Designing a minibinder against a DeoR-type helix-turn-helix protein

Our target is a protein from an Acidobacteriota bacterium that contains a DeoR-type helix-turn-helix domain. The site is a patch of strands and loops, edged by helices, where aromatic side chains lie among arginines.

Here is the target, possibly one domain of the full protein: MNSTEMMRREILRLAGATARSAFINVRRISAFYNVPEKTVRSELTKLADENRIRLAGWDGRQVRPLAEWRNREEFVENSPEGFPVRVELVE

And here is our starting binder, 65 residues long: MLQELVERLEKLVEEGKKSGYDDAPRIMFMLFAEKAENGLDEEGEKKEDRLWDLYYEYLDKIGQQ

Backbone model:
């Protein structure tokens, strides 16, 4: 199993621990798996596109659902580094 | 300010049980709001790291329930 798949499993585990959602520290995930924060966000958008999660990100003032962002690239490239995402499991 | 959040989250971790309101996400949101509004100095960054350690410890504990 590659590190990307291990990362995805860990994110899903963290989100599943509470009311099926969690804040995910993108910086810590990035550091642990040795990938850029942008890569972590990109993999999260893939999980959202697969309808595995609902994803929301910090836009500078609040946590906003991915659908409210201009597009996937805005979320991946322009989210402030060092701020979390919220991941909610789709049942 | 941030120390109060640490103490609140430490209590939740000690209890090891999901609360009805699940106060842990609220504590973390208050951290994010403070960071975005005022930034964090070196001591604040240490408290942020502590809060994340506690938050993940909390998630691990309730995930074993």
């Amino acid at each position: 199993m590659n590190s990307t798949e291990m990362m995805r499993r860990e994110i899903l585990r963290l989100a599943g621990a509470t009311a099926r959602s969690a804040f995910i520290n993108v910086r810590r995930i990035s550091a642990f798996y040795n990938v850029p924060e942008k890569t972590v966000r990109s993999e999260l958008t893939k999980l959202a596109d697969e309808n595995r999660i609902r994803l929301a990100g910090w836009d500078g003032r609040q946590v906003r659902p991915l659908a409210e962002w201009r597009n996937r690239e805005e979320f991946v490239e322009n989210s402030p580094e060092g701020f979390p995402v919220r991941v909610e499991l789709v049942e | 300010m941030l120390q109060e959040l640490v103490e609140r989250l430490e209590k939740l971790v000690e209890e090891g049980k999901k609360s009805g309101y699940d106060d842990a996400p609220r504590i973390m949101f208050m951290l994010f709001a403070e960071k975005a509004e005022n930034g964090l100095d070196e001591e604040g960054e240490k408290k942020e790291d502590r809060l994340w350690d506690l938050y993940y410890e909390y998630l691990d504990k309730i995930g074993q329930q």

Nothing here rests on binding measurements; every structure and effect is predicted.

The binder's second helix lies over the target's Phe23, Trp58, Phe83 and Pro84. Its third helix also meets Phe23, and reaches the target's Leu14, Thr18, Asn25 and Arg28. Edits are always in the binder, and we compare each mutant with the best design so far, which I'll call the reference.

We begin with M28L and Y55Q. The binder's Met28 and Tyr55 both rest against the target's Phe23, and Tyr55 also hydrogen-bonds to its backbone. With these edits, predicted affinity falls. No reliable pose emerges, so we have no new contacts to inspect. Glutamine can hydrogen-bond, but it probably cannot replace the ring's packing.

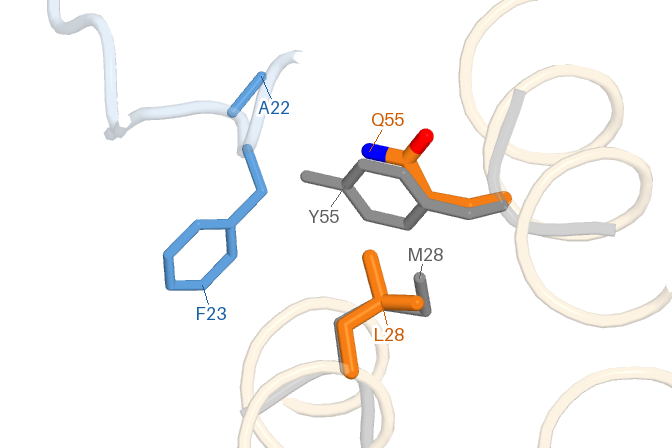
Y55Q and M28L by the target's Ala22 and Phe23, with old side chains gray, new ones orange and target residues blue. In every panel, a dashed line is a polar contact in that particular model; the text follows the consensus of the predictions, so the two can differ.

Next come Y55I and L59V. Along with Tyr55, we replace Leu59, which sits in the third helix against the target's Leu14, Ala17 and Thr18. The modelled hold on the target is much looser, and the placement is again uncertain. Both new residues are shorter and branch near the backbone, so they may fail to reach the target.

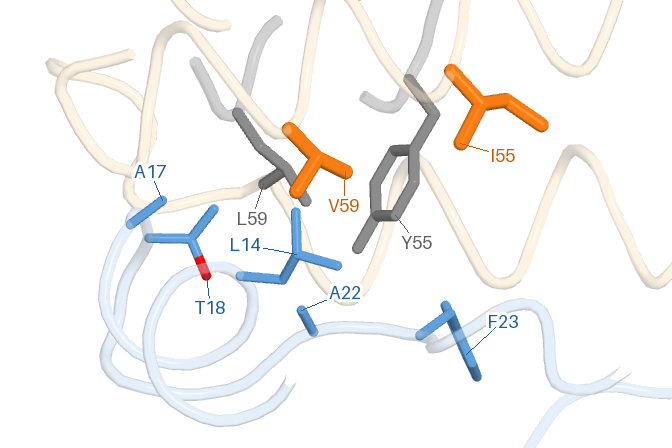
L59V and Y55I overlaid on the reference pose, with the target's Leu14, Ala17, Thr18 and Phe23.

At the same two positions, Y55F and L59F put phenylalanines in place of the tyrosine on Phe23 and the leucine by Leu14. On this prediction, binding would be far weaker, with no dependable pose. The missing hydroxyl at 55 could be responsible, as could crowding at 59.

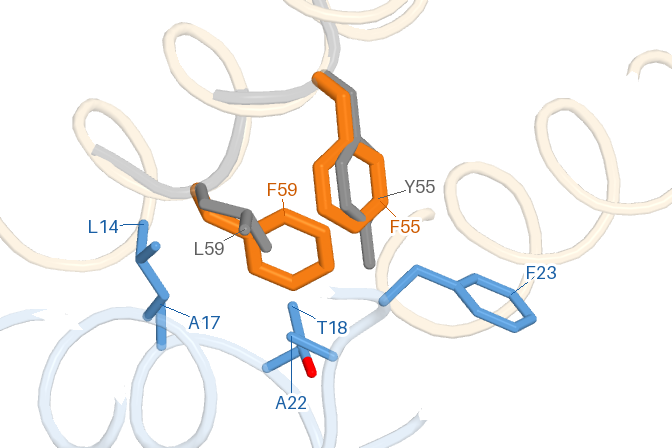
L59F and Y55F overlaid on the reference pose, near the target's Leu14, Thr18 and Phe23.

Now take F32L and D49S. The binder's Phe32 lies among the target's Phe23, Trp58 and Pro84, while Asp49 makes a backbone hydrogen bond with the target's Arg28. For this mutant, predicted affinity drops relative to the reference. Yet Leu32 and Ser49 keep those contacts. Elsewhere, the binder's Trp52 leaves the target's Ile24, and a little packing is gained. The contacts give no clear explanation, though losing a negative charge near Arg28 may matter.

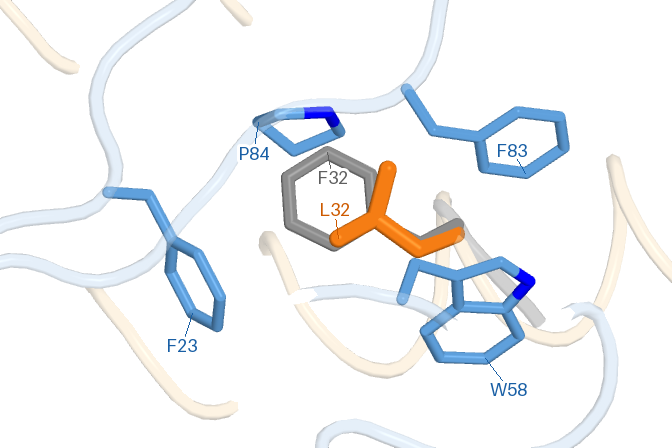
F32L among the target's Phe23, Trp58, Phe83 and Pro84.

A36E and L59F change the alanine against the target's Trp58 and Phe83, and the leucine beside its Leu14. Computed binding deteriorates sharply, and the binder has no convincing placement. Both mutants carrying Phe59 have fared badly, which suggests limited room there without proving it.

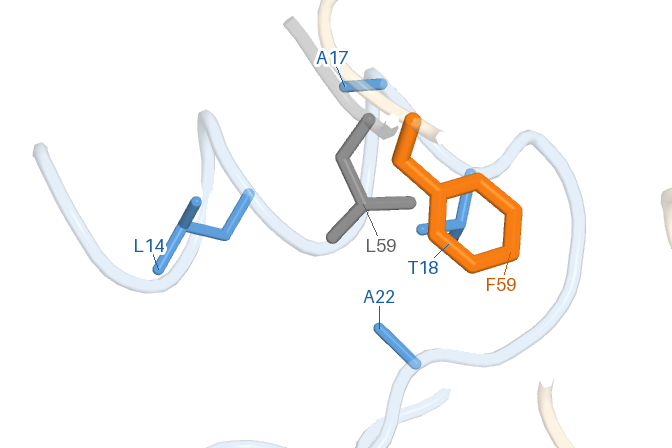
L59F beside the target's Leu14, Ala17, Thr18 and Ala22.

We turn to K18L and F29Y in the second helix, where Lys18 touches the target's Thr18 and Phe29 its Trp58. Predicted affinity holds roughly steady, so the reference stays. Tyr29 adds packing on the target's Gln62 and Val63 and a hydrogen bond to the Val63 backbone, but the binder's Leu18 and Leu59 both lack the earlier contact with Thr18. Gains and losses may cancel.

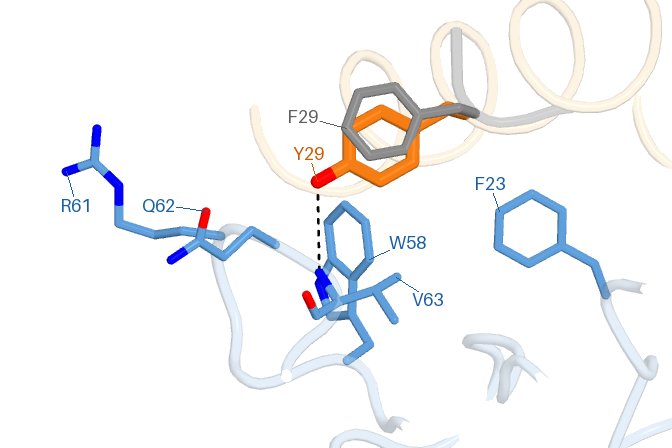
F29Y near the target's Trp58, Gln62 and Val63.

The next pair is E48I and Y55N. The binder's Glu48 only grazes the target's Gly82, whereas Tyr55 is anchored on Phe23. The expected hold is far looser, with no trustworthy pose. I suspect position 55, since asparagine has neither the reach nor the ring of tyrosine.

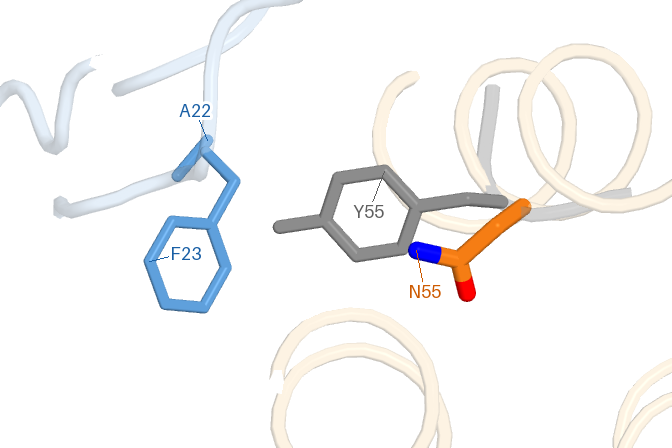
Y55N overlaid on the reference pose, by the target's Ala22 and Phe23.

F32M and Y55L replace two rings that flank the target's Phe23. The prediction is for much weaker binding, and the binder cannot be placed with confidence. Both substitutes are hydrophobic, so that property alone seems insufficient for this pair of positions.

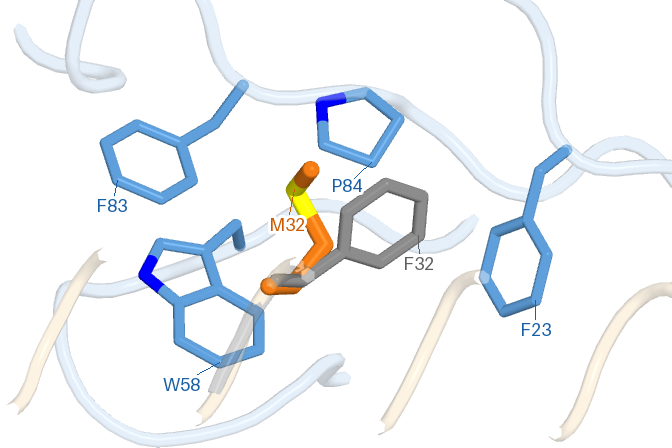
F32M overlaid on the reference pose, among the target's Phe23, Trp58, Phe83 and Pro84.

With K18R and Y58H, we alter the binder's Lys18, which leans on the target's Thr18, and its Tyr58, which just brushes it. Modelled affinity stays about level, and we keep the reference. Neither new residue holds a stable contact, so the old contacts probably contributed little.

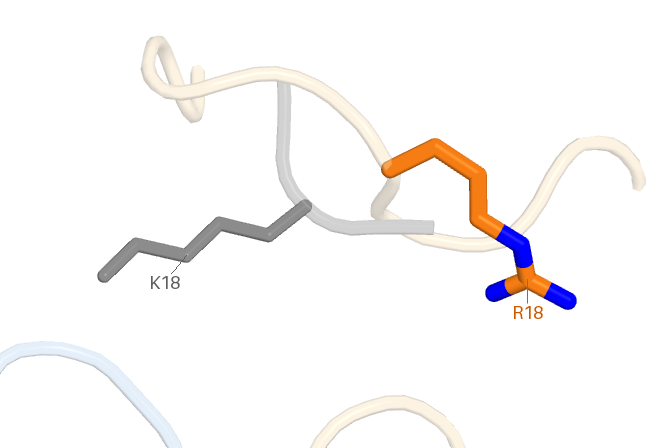
K18R with the old binder overlaid on the new pose, and no target residue near enough to be drawn.

Now consider Y21F, P25E, F29V and Q64R together. The binder's Tyr21 and Gln64 have no consistent partner, Pro25 skims the target's Phe23, and Phe29 rests on its Trp58. Predicted binding improves greatly, and this mutant becomes the reference. Phe21 now meets the target's Thr18. Glu25 and Val29 both pack against Phe23, and Glu25 forms a salt bridge with the target's Arg86. The binder's Tyr56 gains a hydrogen bond to the Phe23 backbone, while Arg64 stays free. A closer fit around Phe23 is a plausible cause, and removing proline may steady the helix, but no single edit can take the credit.

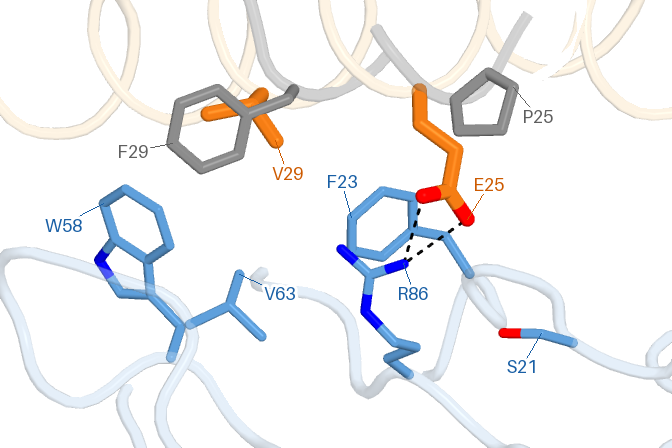
P25E and F29V with the target's Phe23, Trp58 and Arg86.

From here we try F32Y, W52M, Y56R and I62A. Phe32 sits by the target's Trp58, and Trp52 spans its Phe23, Ile24, Asn25 and Pro84. Tyr56 packs on Leu14 and Asn25 and bonds to the target's backbone, while Ile62 touches Thr18. Through these edits, predicted affinity falls steeply. Tyr32 trades Phe23 for Phe83, Met52 retains only Asn25, and Ala62 loses contact. Arg56 brings a positive charge near the target's Arg13, and the binder's Asp49 loses its salt bridge to Arg28. Lost packing and repulsion probably both contribute.

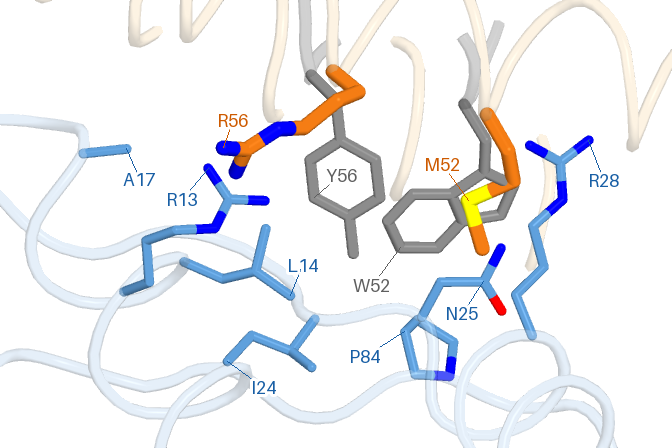
Y56R and W52M near the target's Arg13, Leu14, Ile24, Asn25 and Pro84.

A33Q and E48R affect residues that only graze the target, at Trp58 and Gly82 respectively. The computed hold becomes much looser. Gln33 does pack against Trp58, but Arg48 approaches the target's Arg27. Nearby, the binder's Lys35 and Asp49 lose hydrogen bonds, and its Ala36 leaves the target's Phe83. Repulsion may be unsettling this edge of the interface.

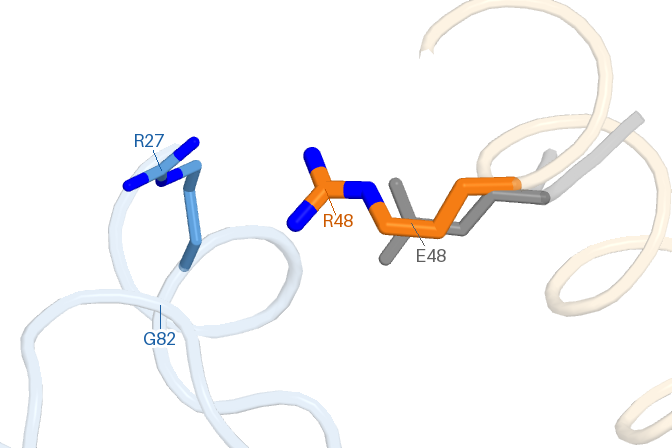
E48R beside the target's Arg27 and Gly82.

Next are L12F and K35Y. Leu12, in the first helix, has no regular target contact. Lys35 lies close to the target's like-charged Arg27, packs on Phe83 and hydrogen-bonds to the Gly82 backbone. On this prediction, binding would be weaker. Phe12 finds no partner, and Tyr35 keeps only the Phe83 contact. The lysine's hydrogen bond may be worth more than the repulsion costs.

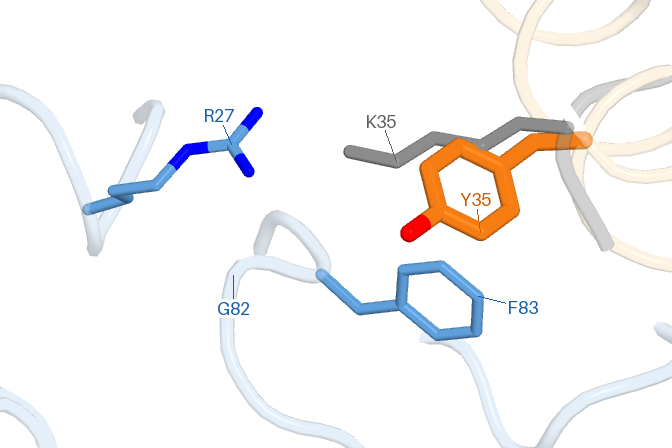
K35Y with the target's Arg27, Gly82 and Phe83.

E25W, F32L, D49E and Y56F reach across the interface. Glu25 pairs with the target's Arg86 and Asp49 with its Arg28, Phe32 sits by Trp58, and Tyr56 bonds to the backbone of Phe23 and Asn25. Expected affinity falls far below the reference, and no credible pose remains. Losing the charge at 25 and the hydroxyl at 56 are reasonable suspects, but we cannot separate them from the other edits.

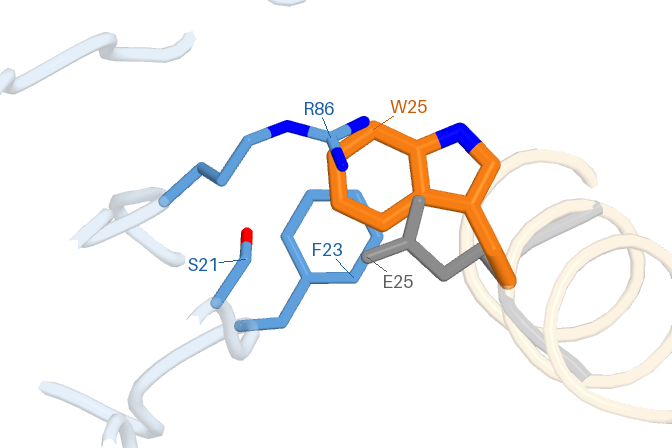
E25W overlaid on the reference pose, near the target's Ser21, Phe23 and Arg86.

F21Y and K35E restore the tyrosine at a position now touching the target's Thr18, and reverse the charge of the lysine that bonds to Gly82. Modelled binding deteriorates greatly. Tyr21 still meets Thr18, but Glu35 makes no lasting contact, even with the target's Arg27. The binder's Ala36 also leaves Phe83, and its Tyr56 loses the bond to Phe23. As with tyrosine at 35, losing the lysine's backbone bond is a likely cost.

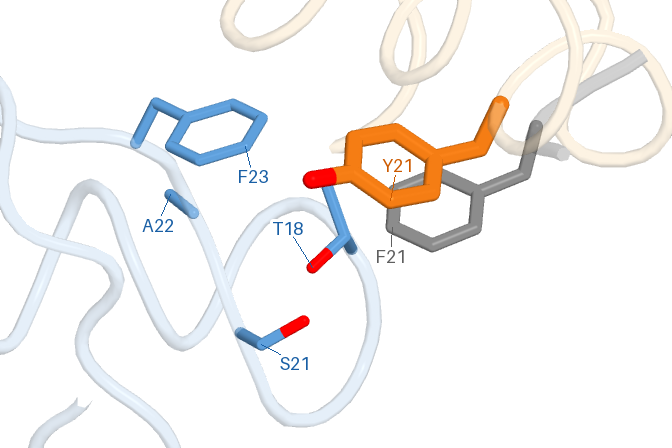
F21Y near the target's Thr18, Ser21, Ala22 and Phe23.

With F32Q and Y55K, we return to the two binder rings flanking the target's Phe23. Predicted affinity drops sharply, and the pose is unresolved. Flexible polar side chains are probably poor covers for this hydrophobic surface.

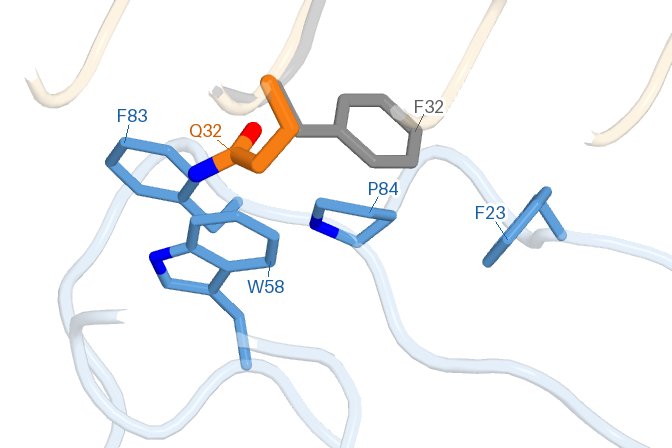
F32Q overlaid on the reference pose, among the target's Phe23, Trp58, Phe83 and Pro84.

Now we make K18E and A36E. In this reference, Lys18 has no steady partner, and Ala36 sits against the target's Trp58 and Phe83. The predicted hold is tighter, and both edits are carried forward. Glu18 forms a salt bridge with the target's Arg20, which also engages the binder's Asp22 and Phe21. Glu36 keeps the alanine's packing, adds the target's Gly60 and hydrogen-bonds to Trp58, although the binder's Tyr56 loses its bond to Phe23. Either glutamate could be helping. The earlier result with A36E may therefore reflect its companion, L59F, or the different background.

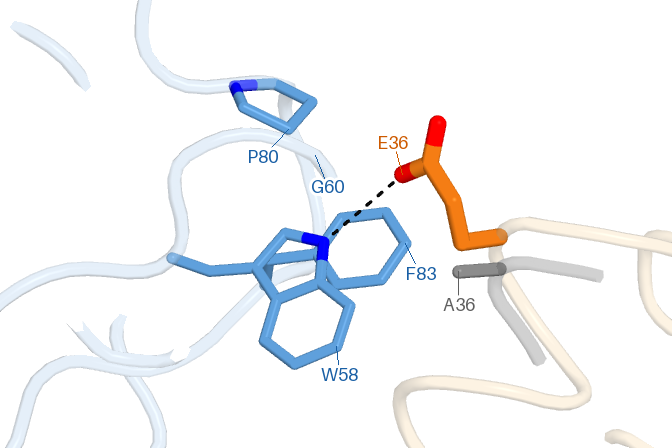
A36E with the target's Trp58, Gly60 and Phe83.

Then come F32L and L51I. Phe32 now touches the target's Phe23, Trp58, Phe83 and Pro84, while Leu51 has no stable target contact. On this prediction, binding would be stronger, and the mutant becomes the reference. Leu32 gives up Phe23 but keeps the rest, and Ile51 makes no lasting contact. The binder's Phe21 reaches the target's Ser21, and Tyr56 regains its bond to Phe23. The smaller leucine may let the helices settle, or Ile51 may act within the binder. F32L also appeared in two mutants that fared worse, so its value may depend on its company.

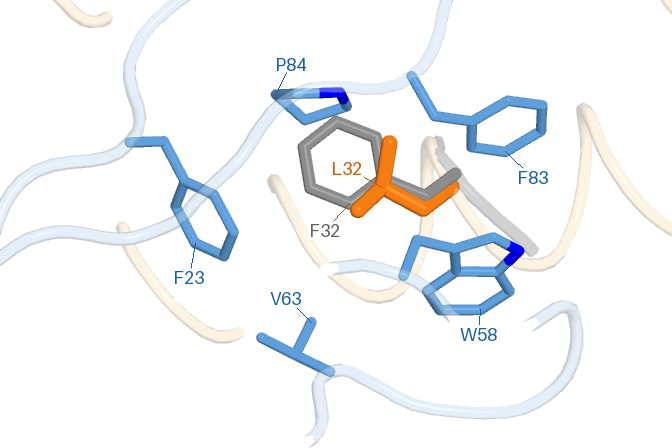
F32L with the target's Phe23, Trp58, Phe83 and Pro84.

That mutant is the best overall, with a confidently modelled interface and far stronger predicted binding than the start. It carries K18E, Y21F, P25E, F29V, F32L, A36E, L51I and Q64R.

Here is its sequence: MLQELVERLEKLVEEGKESGFDDAERIMVMLLAEKEENGLDEEGEKKEDRIWDLYYEYLDKIGRQ

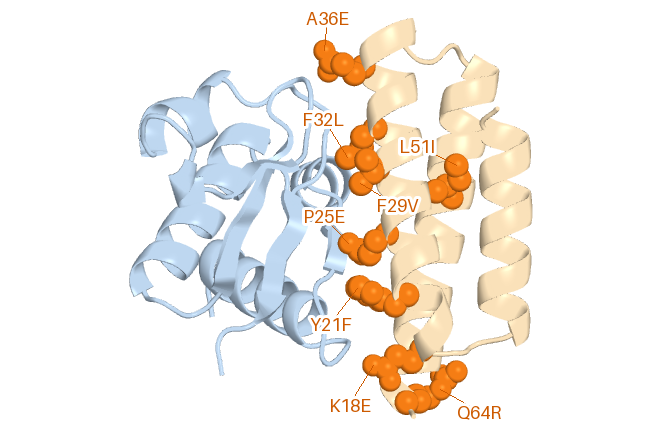
The whole final complex, with the target pale blue, the binder pale orange and the side chains that differ from the start as orange spheres.

So what does this target want? The predictions favor enclosing its Phe23 with the binder's Glu25, Met28, Val29, Trp52 and Tyr55. They favor tyrosines at binder positions 55 and 56, which combine packing with hydrogen bonds to the target's backbone. Every mutant lacking Tyr55 lost its reliable pose, though each had another edit too. They also favor hydrophobic side chains at 21, 32, 59 and 62, with leucine serving at 32 and 59.

Around that core, the predictions favor acidic binder residues at 18 and 22 for the target's Arg20, and at 49 and 53 for its Arg28. Glutamate at 36 suits the target's Trp58, and lysine at 35 suits its Gly82 backbone despite the nearby Arg27. What they discourage, always on the evidence of combined edits, is arginine at binder positions 48 or 56, phenylalanine or valine at 59, and giving up Lys35 or the aromatic residues at 52, 55 and 56.